Nanobody variants against YbaK

The target is the Cys-tRNA(Pro)/Cys-tRNA(Cys) deacylase YbaK: MSTPASPAPEPVERPADGSDPHARVRDAAAERGLDIEIRQRPAAHSLHEAAALLGLDPSGIVKTLVVKRSDDTFLFALIPGGRKISWPKLRALVGVNRLKLPDPAVALAATGYERGTIVPIGSTTAWPVFADETIRGRRIAMGAGAHGYSLFVDGDALISAYDATVADISEPE

Starting nanobody, numbered sequentially along the chain: QLQLVESGGGLVQAGGSMRLSCAASRNVGDDFVGWHRQAPGKQRELVAKIFAEFTDYADSVKGRFTISRDNTKNTVYLQMNSLKVEDTAVYYCAAYEWKTGKKYWGQGTQVTVSS

This is the structural model for those sequences.
């Protein structure tokens, strides 16, 4: 027996009673004057699947990659779908010889977010944000701090709110 | 506890030049440092920032302002050339400490550009 088709993703409103599973992300966004929209969507197992479920080209989803420096400090690299970090460009920009993607447990400890949900907004430490220049001038979808949800935000507003370092830090996948 | 002290502000005629200094209480070479300004009745805005070799500027000051630093003196500079009346503001130094995510502000220095 098939279940009825779900309606198109709808914005998720903040509950009045304080039981908001997105309170952390919403409060952090509000603190910075950043306008965000969170939408529930069916579970997705890849960026391409999430893009399809949202009716977006993969480049409309921006990945938040947690990157570790050698001294237990981190940064967020914001990279659109269809592209990956250019390690030589990112290392040159940061001014270090080594950067790496940490294990999910290390990323969770550094940010308070599980793999697949990571977003700079509401991270337990405000790690520096490095944004790929292709994010400018457009509305983007990203992680929302919880599985089954996507966050929408203006790319230029996000860059401004987080004082992101914007540069050419990516390459085609 | 990072302390930032701005200096070098004052009165200058339009078309003139001025250099601001931001003295830090410790080495800030591994931090993000920026100059912000706030004109009367306006919101504070980022003017220039520096991290390692990377620099960036607000469109309104590109080509006229240059941010630099001297890590041996724990000092960040803002060289302001071709000053305009609309550059009149209180200029603040700010540092974003990478290891903690904390932002620190100086007390500000007044720049007044007269026509």
């Amino acid at each position: 027996m098939s279940t009825p088709a779900s309606p198109a993703p709808e914005p998720v409103e903040r509950p009045a009673d304080g039981s908001d599973p997105h309170a952390r992300v919403r409060d952090a966004a509000a603190e910075r004057g950043l306008d965000i929209e969170i939408r529930q969507r069916p579970a997705a197992h890849s960026l391409h699947e999430a893009a399809a479920l949202l009716g977006l080209d993969p480049s409309g989803i921006v990945k938040t990659l947690v990157v570790k420096r050698s001294d237990d400090t981190f940064l967020f690299a914001l990279i659109p779908g269809g592209r990956k970090i250019s390690w030589p460009k990112l290392r040159a920009l940061v001014g270090v010889n080594r950067l790496k993607l940490p294990d999910p447990a290390v990323a969770l400890a550094a940010t308070g977010y599980e793999r697949g949900t990571i977003v700079p907004i509401g991270s337990t430490t405000a790690w520096p944000v490095f944004a790929d220049e292709t994010i400018r001038g457009r509305r983007i979808a990203m992680g929302a701090g919880a599985h089954g949800y996507s966050l929408f935000v203006d790319g230029d507003a996000l860059i401004s709110a987080y004082d992101a370092t914007v540069a050419d830090i990516s390459e085609p996948e | 506890q990072l302390q930032l002290v701005e200096s070098g502000g004052g009165l200058v005629q339009a078309g003139g030049s001025m250099r601001l200094s931001c003295a830090a209480s410790r080495n800030v070479g591994d931090d993000f440092v920026g100059w912000h300004r706030q004109a009367p009745g306006k919101q504070r805005e980022l003017v220039a920032k520096i991290f390692a070799e990377f620099t960036d500027y607000a469109d309104s000051v590109k080509g006229r302002f240059t941010i630099s630093r001297d890590n041996t003196k724990n000092t960040v500079y803002l060289q302001m050339n071709s000053l305009k009346v609309e550059d009149t503001a209180v200029y603040y130094c700010a540092a974003y400490e990478w290891k903690t995510g904390k932002k620190y502000w100086g007390q500000g220095t007044q720049v007044t550009v007269s026509s």

All structures and binding effects described here are computer predictions, not measurements.

The first variant puts glutamine in place of the binder's Asp56, a CDR2 residue with no consistent target contact. The predicted effect on binding is strongly favorable, and this becomes the current lead. Gln56 brushes the target's Ala164, Thr165 and Val166, and binder Tyr96 gains a hydrogen bond to the backbone of target Trp127. Removing a negative charge near the target's Asp163 may matter more than these light contacts.

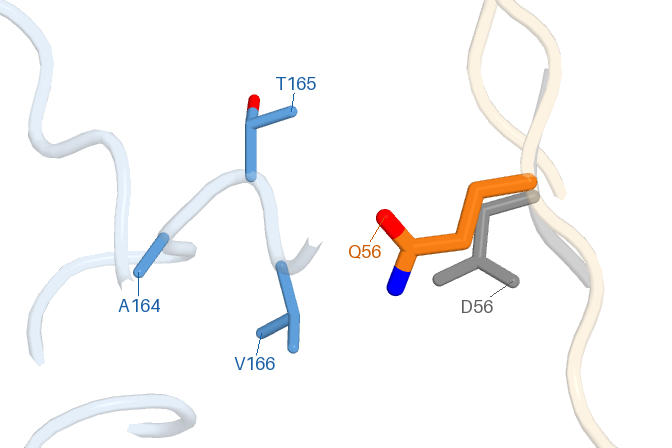
Glutamine in place of Asp56 beside target Ala164, Thr165 and Val166, with the old side chain gray, the new one orange and target residues blue. The close-ups each come from a single predicted structure, whose polar contacts are dashed; some don't hold up in repeat predictions, and the text doesn't count them.

Next come glutamate in place of Asp30 in CDR1 and isoleucine in place of Phe54 in CDR2. Asp30 forms a salt bridge with target Arg69, close to the like-charged Asp71, while Phe54 rests on target Leu93 and Thr165. In this variant, modelled binding is much weaker than in the current lead. Glu30 finds no lasting partner, and Ile54 keeps only Leu93. The lost salt bridge may contribute, but the paired swaps cannot be separated here.

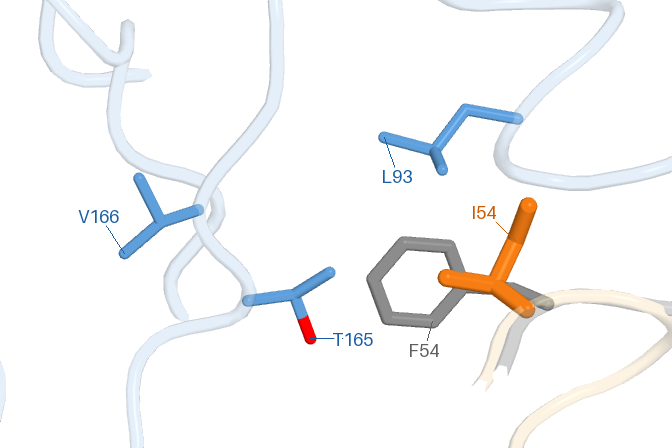
Isoleucine in place of Phe54, with target Leu93, Thr165 and Val166.

Aspartate in place of Glu97 shortens a CDR3 side chain that makes no regular contact with YbaK. Predicted affinity decreases relative to the current lead. Asp97 also stays clear, and binder Trp98 gains target Thr73, but the salt bridges from binder Asp30 and Lys49 to target Arg69 and Asp163 disappear. The cost is probably indirect, perhaps through a shifted loop.

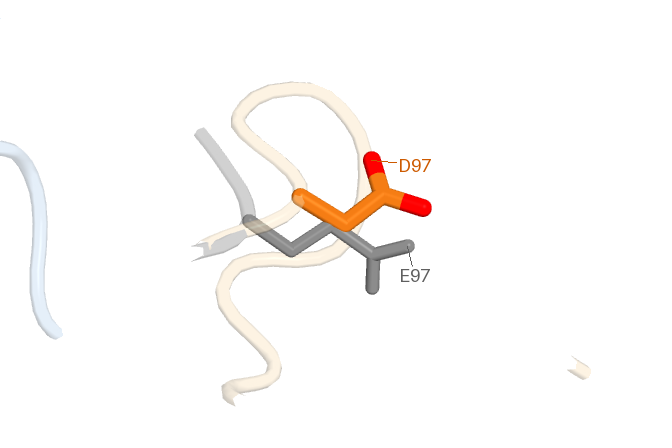
Aspartate in place of Glu97, with no target residue near enough to draw.

Another CDR3 variant has aspartate in place of Trp98. The tryptophan lies against the target's Arg69, Phe74, Leu75, Val94, Trp127, Pro128 and Phe130, and hydrogen-bonds to the Phe74 backbone. Were the binder to take on this swap, the expected result would be a large loss of binding. The variant cannot be placed reliably on the target, plausibly because a small, charged group suits this mostly hydrophobic pocket poorly.

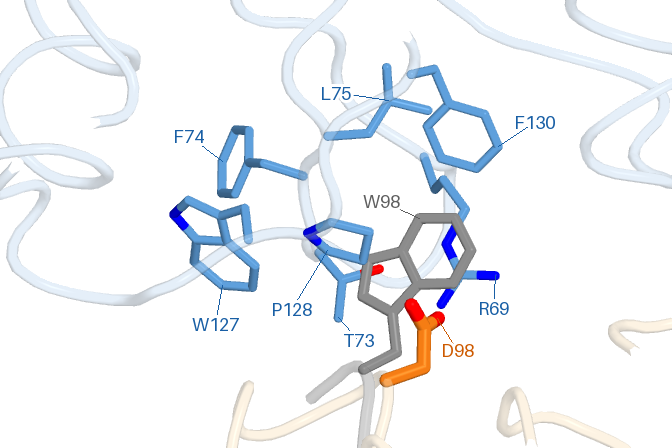
Aspartate in place of Trp98, laid onto the earlier design's pose, with target residues including Arg69, Phe74, Trp127 and Phe130.

Tyrosine in place of Phe32 in CDR1 is paired with tryptophan in place of Tyr96 in CDR3. Phe32 touches target Pro128 and Phe130, while Tyr96 touches Pro128 and hydrogen-bonds to the backbone of target Ala126 and Trp127. With both swaps, the binder is predicted to underperform the current lead by a wide margin. Tyr32 keeps the same partners. Trp96 retains Ala126 but trades Pro128 and Trp127 for target Tyr162 and Asp163, and binder Lys49 loses its salt bridge to Asp163. The larger ring may disturb that pairing, though the added hydroxyl at position 32 could also contribute.

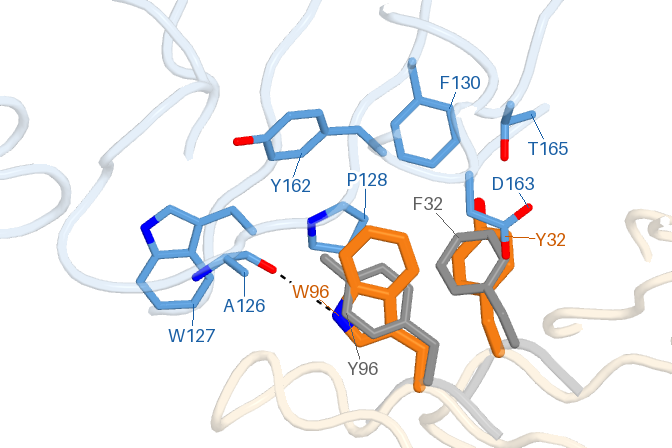
Tryptophan in place of Tyr96 and tyrosine in place of Phe32, with target residues including Ala126, Pro128, Phe130 and Asp163.

Leucine in place of the binder's Trp98 exchanges the broad ring in the pocket around target Leu75 and Phe130 for a smaller hydrophobic group. The computed effect on binding is strongly detrimental. No dependable bound arrangement emerges, suggesting that hydrophobicity alone cannot replace the ring's size and shape.

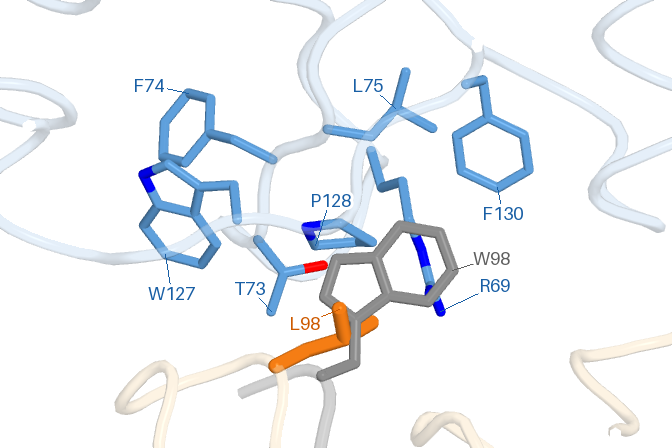
Leucine in place of Trp98, with target residues including Arg69, Leu75, Trp127 and Phe130.

Two neighboring CDR3 swaps put threonine in place of Lys99 and alanine in place of Thr100. Lys99 grazes target Asp71, Thr73, Thr125 and Trp127, and Thr100 just reaches Thr125. In this variant, the predicted bond with the target is weaker than in the current lead. Thr99 settles against Thr73, while Ala100 has no stable contact. Despite small gains in CDR2, binder Asp30 loses its salt bridge and Tyr96 its hydrogen bond to target Trp127. Removing a positive charge near Asp71 may be part of the cost.

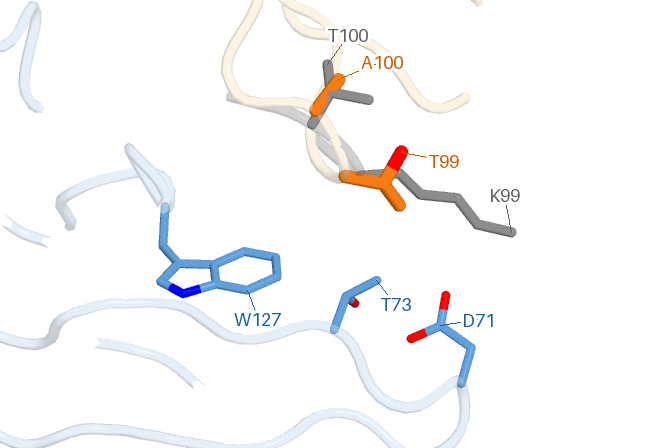
Threonine in place of Lys99 and alanine in place of Thr100, with target Asp71, Thr73 and Trp127.

Lysine in place of the binder's Asp30 reverses the charge that pairs with target Arg69. Against the current lead, modelled affinity falls sharply. Lys30 makes no persistent contact, and repulsion from the arginine is a likely reason.

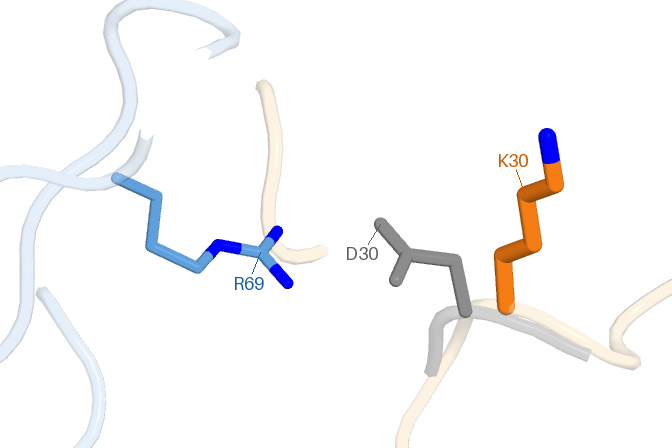
Lysine in place of Asp30, with target Arg69.

Threonine in place of Phe54 removes the CDR2 ring that covers target Leu93 and Thr165. Were the binder to adopt it, predicted binding would hardly change, so the current lead stays. Thr54 still meets Leu93, while binder Gln56 leans on Thr165 and hydrogen-bonds to the backbone of target Val166, which may compensate.

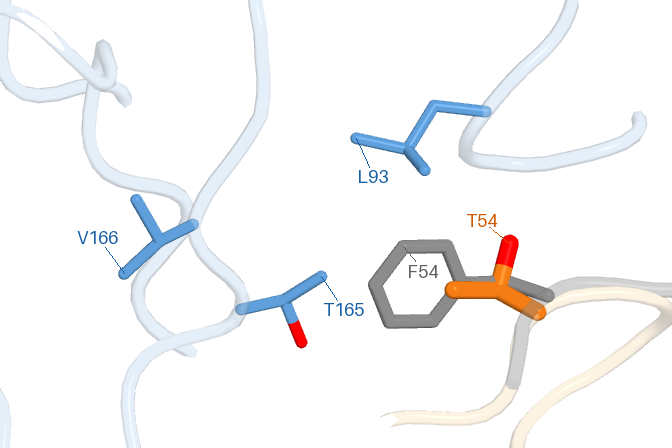
Threonine in place of Phe54, with target Leu93, Thr165 and Val166.

The next variant has isoleucine in place of Phe32 in CDR1 and valine in place of Phe51 in CDR2. The first ring contacts target Pro128 and Phe130, the second target Val94. With these swaps, the binder is predicted to outperform the current lead, and both are carried forward. Ile32 keeps its partners, and Val51 meets target Leu93 and Phe130. Binder Lys49, Phe54 and Gln56 gain contacts with target Thr165, Ala167 and Val166 respectively, although Trp98 loses its packing against target Phe74 and Trp127. Smaller side chains may let CDR2 sit closer, but neither swap can be credited alone.

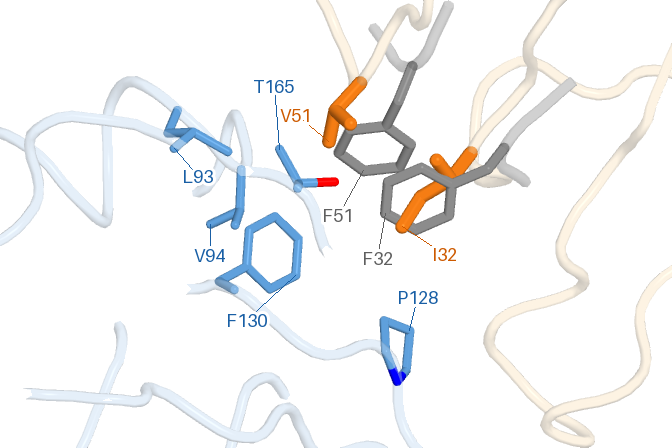
Isoleucine in place of Phe32 and valine in place of Phe51, with target Leu93, Val94, Pro128, Phe130 and Thr165.

Alanine in place of Gly101 adds a methyl group where CDR3 skims target Thr125 and Ala126. The predicted effect on binding is favorable, making this the current lead. Ala101 also brushes target Trp127, while binder Trp98 gains target Thr73 and loses its hydrogen bond to Phe74. These contacts explain little; alanine may help by stiffening the loop.

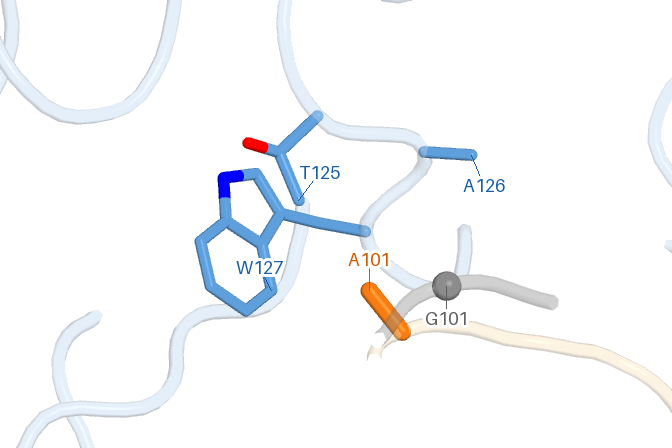
Alanine in place of Gly101, with target Thr125, Ala126 and Trp127.

Glutamine in place of the binder's Trp98 replaces a ring now nestled among target Arg69, Thr73, Leu75, Val94, Pro128 and Phe130. In this variant, computed binding is weaker than in the current lead. Gln98 touches only Arg69, forming a hydrogen bond, and binder Ile32 loses Pro128. That polar contact apparently cannot repay the lost hydrophobic packing.

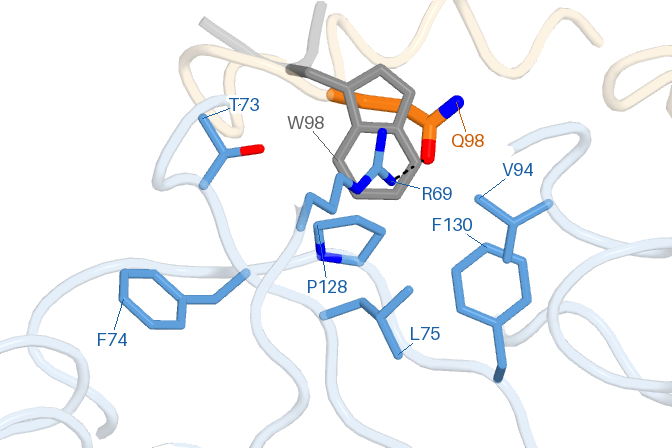
Glutamine in place of Trp98, with target residues including Arg69, Leu75, Val94 and Phe130.

Glutamate in place of Lys102 reverses a CDR3 charge that has no settled partner on the target. Predicted affinity stays near that of the current lead, which is retained. Glu102 is likewise unengaged, which probably explains the tolerance.

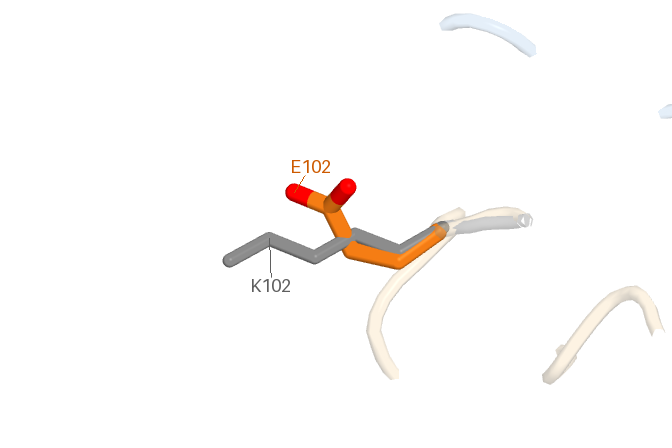
Glutamate in place of Lys102, with no target residue close enough to show.

Isoleucine in place of Val51 enlarges a CDR2 side chain that now rests on target Phe130. Were the binder to take this on, essentially no change in binding would be expected, and valine stays. Ile51 adds target Val94 and Thr165, but binder Ile32 loses Phe130 and Lys49 loses its hydrogen bond to the backbone of target Ala164. The gains and losses may cancel.

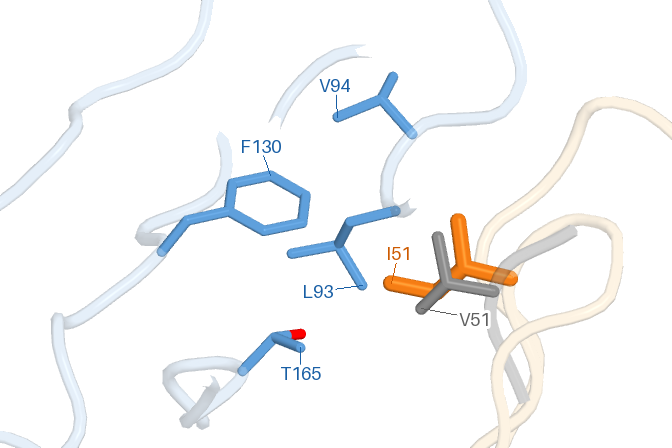
Isoleucine in place of Val51, with target Leu93, Val94, Phe130 and Thr165.

Alanine in place of Thr100 is now tried alone, at a CDR3 position without a regular target contact in the current lead. With this swap, the binder roughly matches the lead in predicted binding, and the swap is not kept. Ala100 remains free, while binder Lys99 gains contact with target Asp71. This points to the Lys99 swap as the costlier half of the earlier pair, although the lead has changed since.

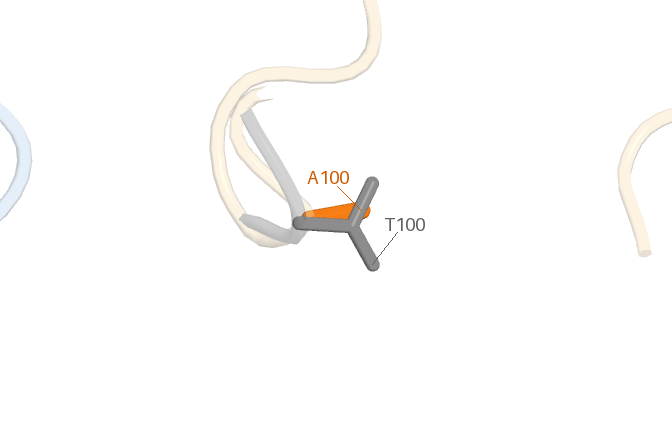
Alanine in place of Thr100, with no target residue near enough to draw.

The best design overall carries Ile32, Val51, Gln56 and Ala101, and is predicted to bind far better than the start: QLQLVESGGGLVQAGGSMRLSCAASRNVGDDIVGWHRQAPGKQRELVAKIVAEFTQYADSVKGRFTISRDNTKNTVYLQMNSLKVEDTAVYYCAAYEWKTAKKYWGQGTQVTVSS

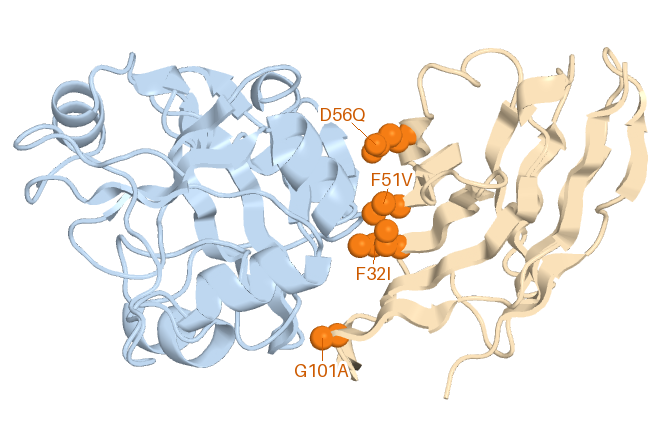
The whole final complex, with the target pale blue, the binder pale orange and side chains that differ from the start as orange spheres.

The predictions favor a binder anchored by Trp98 in the target pocket lined by Arg69, Thr73, Leu75, Val94, Pro128 and Phe130. Beside it, binder Tyr96 touches Pro128 and hydrogen-bonds to the target's Ala126 backbone. Compact hydrophobic residues at binder positions 32 and 51, tested together, are preferred to two phenylalanines, and alanine is preferred to glycine at 101. Along the target's Asp163 to Ala167 stretch, binder Lys49 and Lys103 pair with Asp163, and a neutral glutamine at 56 hydrogen-bonds to the Val166 backbone.

The predictions argue against replacing the binder's Trp98, putting lysine at 30 or shortening Glu97, even though the last two positions make no firm contact in the final complex. They also disfavor the binder pairs Glu30 with Ile54, Tyr32 with Trp96, and Thr99 with Ala100. Isoleucine at 51, threonine at 54, alanine at 100 and glutamate at 102 are each tolerated alone, with no predicted gain.